# Design review: a nanobody against a Caulobacter output domain protein

The target is a halobacterial output domain-containing protein from an unclassified Caulobacter, or possibly a single domain of that protein.

Target sequence: MTIKTIVARAELETPPLTAGNLLRRLAGRPLKTRPTLHEAEAVVRHNAGPEPRLTLSVEGFTVVVDTPAVDGCDCEVLDVNLKSSTPR

Starting nanobody (VHH): QVQLQESGGGLVQAGGSLRLSCAASGNTFRIINSGWYRQAPGKEREFVASISRGGRTYYADSVKGRFTISRDNAKNTVYLQMNSLKPEDTAVYYCAVFAYAGSSSRTLKRYWGQGTQVTVSS

A model of the two together, with the target as the first chain:
């Protein structure tokens, strides 16, 4: 049993929460997106199985963090932190 | 699913204080991390502060030393104590949580509240 800190970074096409995108959502239209850097850090208790990983994706206005992102990990997620910034 | 309701916003003079509350309902056992974001007119939503299930806290540089995030587990409520408020803190403040989607999912989603307005007059 080991406590591990795992980090993932991804640049994802992410819809900003703007008035325009909220109107698009209500109208059922595709959201406008921009490249956004997401960095997630998770603290995981790894008891057994494959090493835990993080995977990031975007679903609507939501950033989705998959942890552990590997089948068969006997893992408990203790903490998650997500930071997002627009690259410029 | 998790539902969030913010409260405690309002109008305050510069140098003043406010405390925001975010009450969570629904399947709240699944929450791993809770936090606050803000969006000023014409700007993108930005991170303010977060607190983990284990109590570890994180702050944006612009609010460090002035804002404090805390949690009351018995009430499923997260607080943002805002001191030494400045006009540039004027924004809609949104509560957000990371929580597992579904009972057996290992996928975390971020859920948003509807926001509470904070206005700091000079």
């Amino acid at each position: 049993m080991t406590i591990k800190t795992i980090v993932a970074r991804a640049e994802l096409e992410t819809p900003p929460l703007t008035a325009g995108n909220l109107l698009r959502r209500l109208a059922g239209r595709p959201l406008k997106t921009r490249p956004t850097l997401h960095e997630a850090e998770a603290v995981v208790r790894h008891n057994a199985g494959p090493e835990p990983r993080l995977t990031l994706s975007v679903e609507g206005f939501t950033v989705v963090v998959d942890t552990p992102a590997v089948d068969g990990c006997d893992c408990e997620v203790l903490d998650v932190n997500l930071k997002s910034s627009t690259p410029r | 699913q998790v539902q969030l309701q913010e409260s405690g916003g309002g109008l305050v003079q510069a140098g003043g204080s406010l405390r925001l509350s975010c009450a969570a309902s629904g399947n709240t056992f699944r929450i791993i991390n809770s936090g606050w974001y803000r969006q000023a007119p014409g700007k993108e939503r930005e991170f303010v502060a977060s607190i983990s299930r284990g109590g570890r806290t994180y702050y944006a540089d612009s609010v460090k030393g002035r804002f404090t995030i805390s949690r009351d587990n018995a009430k499923n409520t997260v607080y943002l104590q805002m001191n030494s408020l400045k006009p540039e803190d004027t924004a809609v403040y949104y509560c957000a949580v990371f929580a597992y989607a579904g009972s057996s999912s290992r996928t975390l989603k971020r859920y948003w509240g509807q926001g509470t307005q904070v206005t700091v007059s000079s």

The site comprises the target's strand residues E59, T62 to D66 and V77 to L82, along with loop residues T67 to D71. It mixes valines and leucines with acidic side chains. Numbering runs sequentially along each chain and follows no antibody scheme, and residues belong to the binder unless identified as the target's.

Every structure and outcome here is computed, and none has been confirmed by experiment. Each step changes the best design so far, called the reference, and is compared with it.

## CDR1, CDR2 and CDR3 of the starting nanobody

Step 1 is N33->D in CDR1. The starting design has no reliable placement on the target, so the partners of N33, like those of all its residues, are unknown. Adding this change is predicted to weaken binding. The variant is just as hard to place. Aspartate keeps the shape of asparagine but adds a negative charge, which may sit poorly against an acidic site.

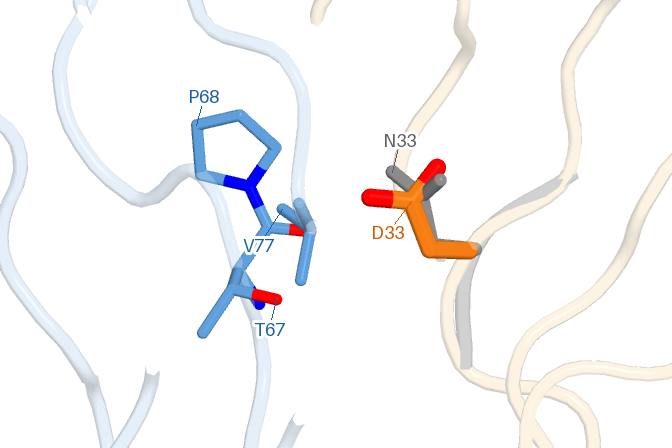
N33->D near target T67, P68 and V77, with the old binder laid onto the new pose, the old side chain gray, the new one orange and target residues blue. In every panel, a dashed line is a polar contact in that particular model; the description keeps to bonds found in a majority of the models.

Step 2, Y100->D, trades an aromatic ring in CDR3 for a short acid. In silico, this should lower affinity for the target. No dependable contacts emerge, so either the missing ring or the added charge could be responsible.

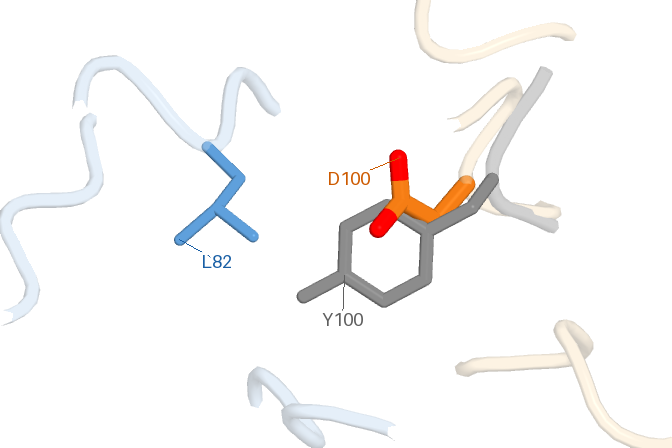
Y100->D near target L82, with the old binder overlaid on the new pose.

Step 3 returns to CDR1 with N33->W, putting a large ring system in place of a small amide. The variant's computed affinity is lower than that of the reference. Its position stays uncertain, but since tryptophan is neutral, charge alone cannot account for both results at position 33.

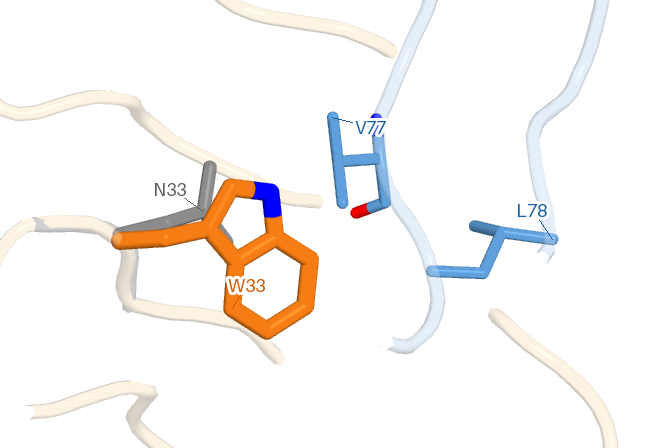
N33->W near target V77 and L78, with the old binder superimposed on the new pose.

Step 4 is R56->Y + T107->P, which replaces a charged residue in CDR2 and a small polar one in CDR3. The predicted outcome is a loss of binding, again without a trustworthy interface. Proline restricts the backbone and removes a hydrogen bond donor, though its effect cannot be separated from that of the tyrosine.

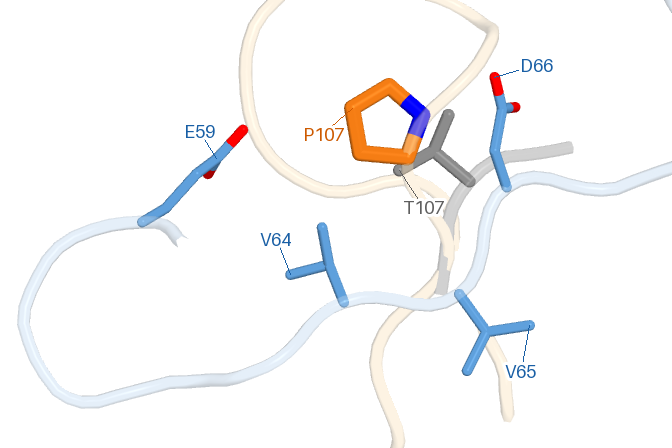
T107->P with target E59, V64, V65 and D66.

Step 5, K109->N, shortens a CDR3 side chain and removes its charge. The variant is expected to bind the target less well. Giving up a lysine may reduce attraction to the acidic surface, but there are no firm contacts to check this against.

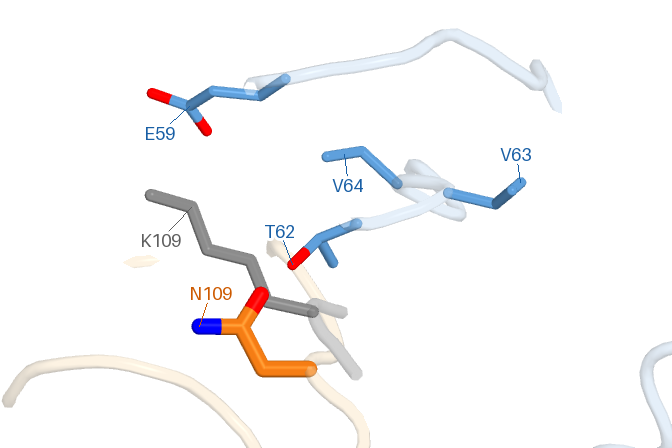
K109->N with target E59, T62, V63 and V64.

Step 6 alters the residues on either side with L108->Y + R110->K. Adding the pair should make modelled binding weaker. The pose remains unsettled. Tyrosine is bulkier and more polar than leucine, while lysine keeps the charge of arginine with fewer hydrogen bond donors, and either difference could matter.

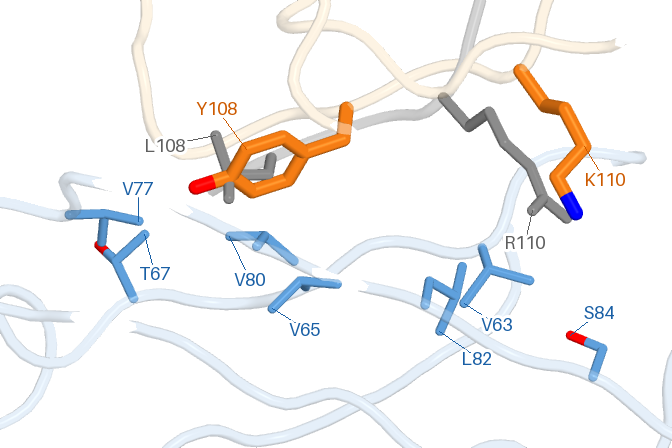
L108->Y + R110->K among target V63, V65, T67, V77, V80, L82 and S84.

Step 7, R106->N + T107->N, puts neighbouring amides into CDR3. In silico, the pair should reduce affinity. Lost positive charge is again a possible cause, but with two changes and an unresolved interface it is only a guess.

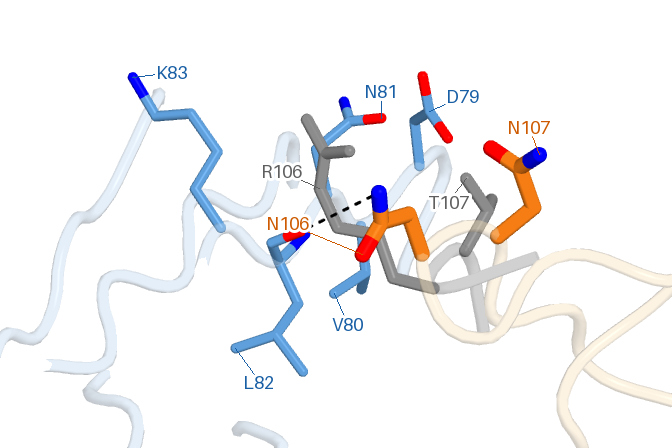
R106->N + T107->N near target D79 to K83, with the old binder laid onto the new pose.

Step 8 is F98->N, exchanging a hydrophobic ring near the start of CDR3 for a small polar group. Predicted affinity comes out below that of the reference. The variant cannot be placed with confidence, though the result would fit a need for nonpolar bulk here.

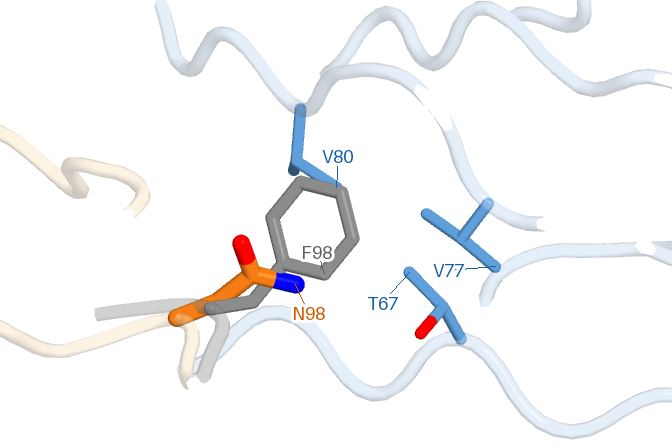
F98->N near target T67, V77 and V80, with the old binder overlaid on the new pose.

Step 9, N33->H, gives CDR1 a ring that can still form hydrogen bonds. The computed outcome is a loss of binding, with no clear contacts to explain it. Aspartate, tryptophan and histidine all fall short, which suggests that the small, neutral amide of asparagine suits this position.

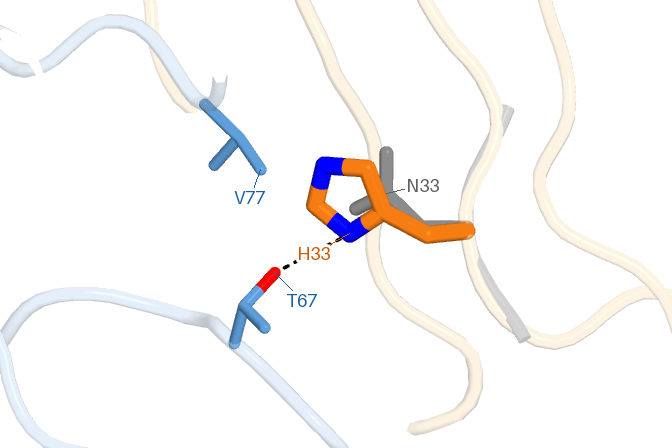
N33->H near target T67 and V77, with the old binder superimposed on the new pose.

Step 10 is I32->H + T107->V, making CDR1 more polar and CDR3 less so. This variant is predicted to bind worse. Its placement is too uncertain to show which change is responsible.

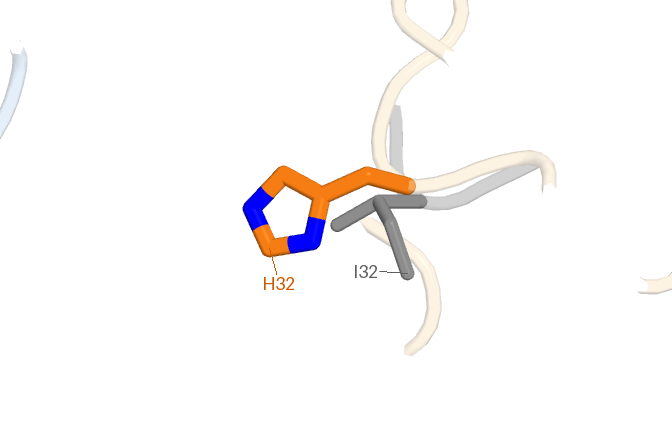
I32->H, with the old binder laid onto the new pose and no target residue near enough to draw.

Step 11, R106->L, swaps a CDR3 arginine for a hydrophobic side chain. Adding it is expected to weaken binding. The interface is still undefined, but both variants lacking R106 fare worse, consistent with a role for its charge or reach. No change has been carried forward, so the starting design remains the reference.

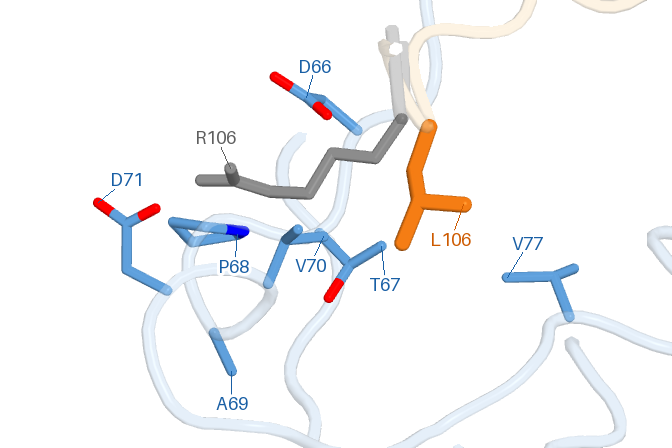
R106->L with target D66 to D71 and V77.

## Position 58 in CDR2

Step 12 is Y58->K, replacing a tyrosine with no known partner by a flexible, positively charged side chain. In silico, this should raise affinity by a large margin, and the variant becomes the reference.

The nanobody now adopts a well-defined pose in which K58 forms a salt bridge with target E41. Nearby, R56 pairs with target D79, while CDR3 lies against the target's strands. A charge complementary to the acidic surface plausibly helps settle this orientation, so the gain may reflect the whole interface coming together as much as the new salt bridge itself.

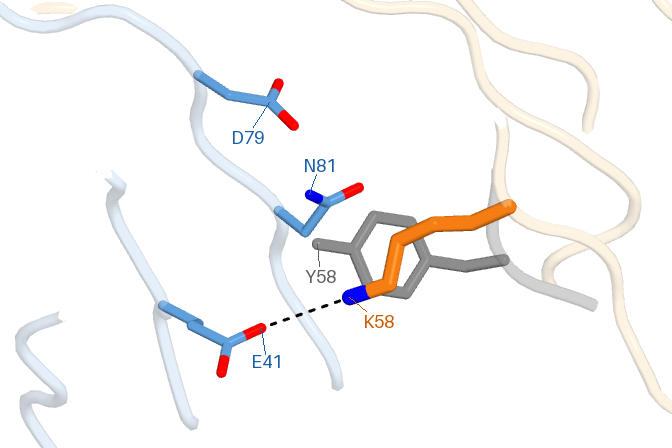
Y58->K with target E41, D79 and N81.

## The two ends of CDR3

Step 13, R110->Q, neutralises an arginine that only grazes target T62, V63 and L82. The variant's predicted affinity is lower than that of the reference, so R110 stays. Glutamine brushes the same residues, and F98 even gains packing against target V65. These contacts do not explain the loss, although weaker long-range attraction to the target is a possibility.

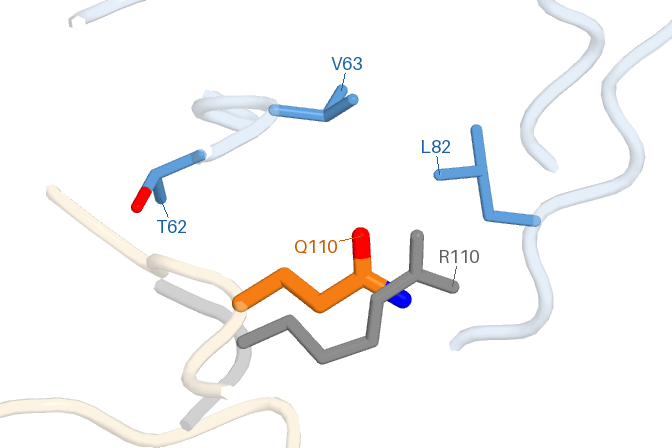
R110->Q with target T62, V63 and L82.

Step 14 is F98->L, at a ring that rests against target V80 and L82. The computed outcome is a large loss of binding, and the change is dropped. With leucine, the nanobody no longer has a reliable pose. Taken with the asparagine of step 8, this suggests that hydrophobicity alone is insufficient, and that the patch needs the size or flat face of phenylalanine.

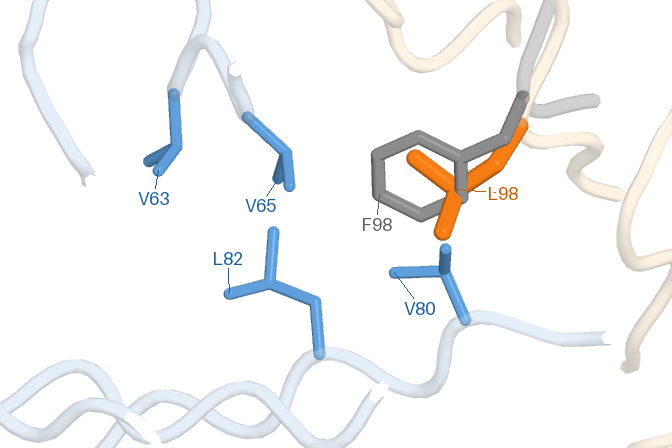
F98->L with target V63, V65, V80 and L82.

## CDR2 and the CDR3 strand

Step 15 is R56->N + T107->L. In the reference, R56 forms a salt bridge with target D79, while T107 lies against target V64 and hydrogen bonds to target D66. The variant is predicted to bind better, and both changes enter the reference.

N56 has no lasting contact with the target, and L107 packs against target V64 and D66. A salt bridge between framework E44 and target R34 also disappears. The larger nonpolar surface of leucine may outweigh the lost polar interactions, which are often worth little when exposed to water. Neither change is tested alone, so the credit belongs to the pair.

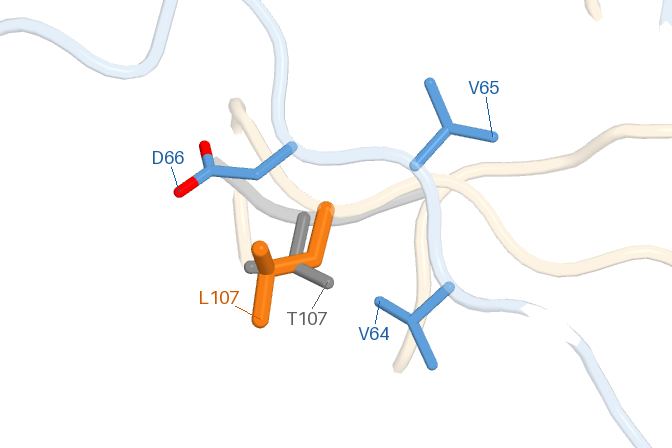
T107->L with target V64, V65 and D66.

Step 16 is S105->Y + L108->V, both in CDR3. S105 has no consistent partner, whereas L108 makes a backbone-to-backbone hydrogen bond with target V65 and rests its side chain on target V80. Adding these changes should make modelled binding much weaker, and neither is kept.

Y105 only skims target T67. V108 keeps the backbone bond but no longer reaches target V80, and R106 loses both its packing against target A69 and its salt bridge with target D71. The shorter valine may leave a gap, or the bulky tyrosine may displace the loop, and both could contribute.

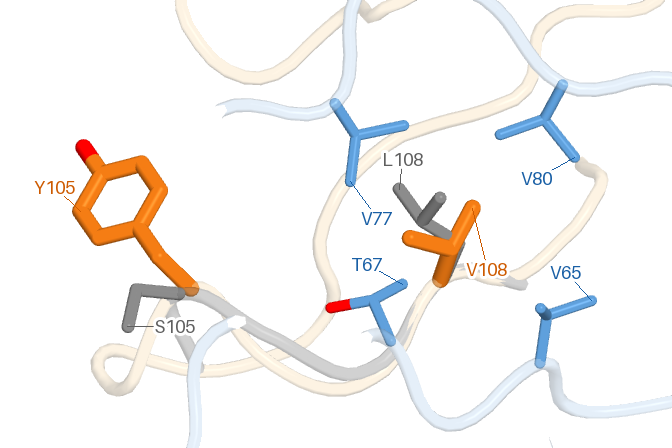
S105->Y + L108->V with target V65, T67, V77 and V80.

Step 17, S52->V, changes a CDR2 serine that sits against target D79. In silico, this should raise affinity, and the variant becomes the reference. V52 packs against the same aspartate, and K58 gains a salt bridge with it. Valine may fill the space better and shield the charge pair from water, which would explain how a nonpolar residue helps beside an acid.

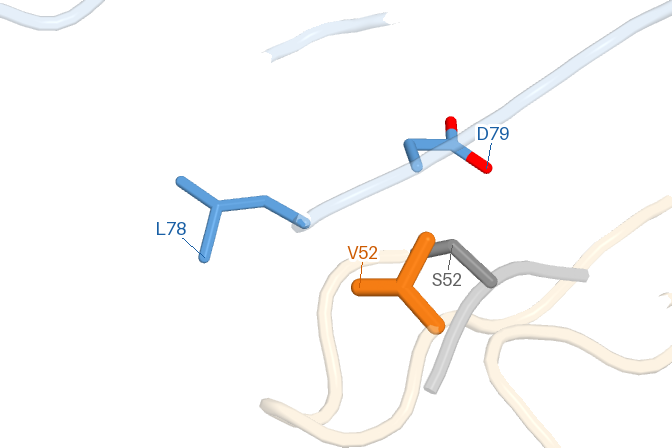
S52->V with target L78 and D79.

Step 18, K58->Y + L107->T, restores two starting residues. In the reference, K58 pairs with target D79 and L107 covers target V64 and D66. The variant's computed affinity is lower, so K58 and L107 are retained.

Y58 makes only glancing contact with target D79. T107 still touches target V64 and recovers its hydrogen bond to target D66, but R106 loses its salt bridge to that aspartate. The lost charge pairs probably contribute, although the two changes cannot be weighed separately. The pose survives with Y58, so in this background lysine does not appear essential for placing the nanobody.

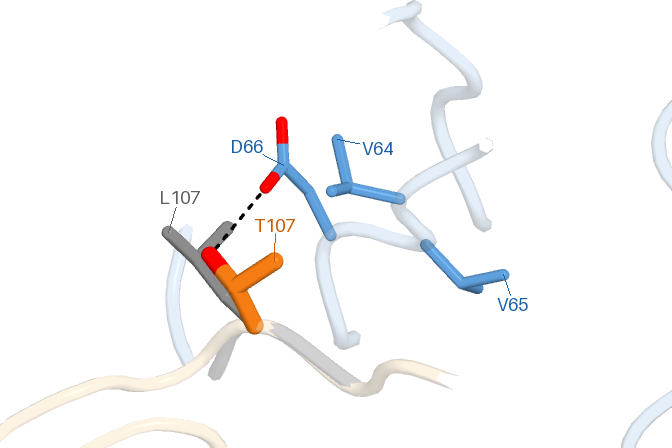
L107->T with target V64, V65 and D66.

## The whole interface

The best design is the one from step 17. It carries S52->V + R56->N + Y58->K + T107->L, has a confidently modelled interface, and is predicted to bind far better than the start.

Final sequence: QVQLQESGGGLVQAGGSLRLSCAASGNTFRIINSGWYRQAPGKEREFVASIVRGGNTKYADSVKGRFTISRDNAKNTVYLQMNSLKPEDTAVYYCAVFAYAGSSSRLLKRYWGQGTQVTVSS

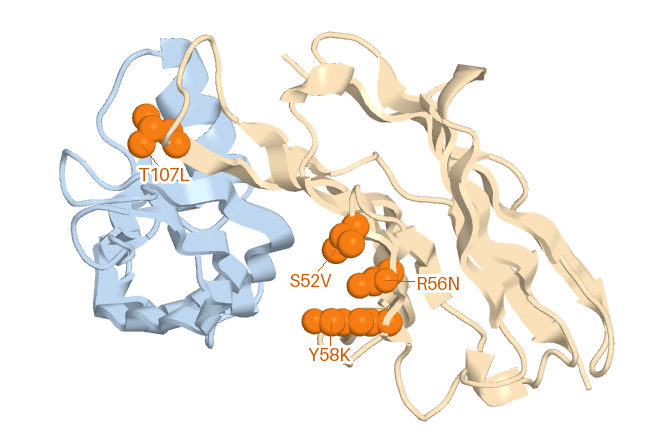
The final complex, with the target pale blue, the binder pale orange and the side chains that differ from the start shown as orange spheres.

The predictions favor a CDR3 that runs alongside the target's strand, with backbone hydrogen bonds from R106 to target T67 and from L108 to target V65. Hydrophobic side chains support this pairing. Position 98 appears to need an aromatic ring over target V80, N81 and L82. Leucine at 108 reaches target V80, and leucine at 107 covers target V64 and D66, though the evidence for both comes from paired changes.

Around this core, the predictions favor long, positive side chains facing the target's acids: K58 with target D79, R106 with target D66 and D71, and K109 with target E59. Arginine is also preferred to glutamine at 110, where it packs against target L82 and hydrogen bonds to that residue's backbone. Target D79 is further enclosed by nonpolar I32 and V52 and by N33, a small neutral amide that hydrogen bonds to it and to the backbone of target V80.

The predictions argue against adding acids at 33 or 100, putting a ring at 33, shrinking F98, or neutralising 106, 109 or 110. Positive charge is not needed everywhere, since R56 is given up in a variant with better predicted binding. What this target seems to want is a well-packed hydrophobic centre on a paired backbone, bordered by positive charges that each have an acid within reach.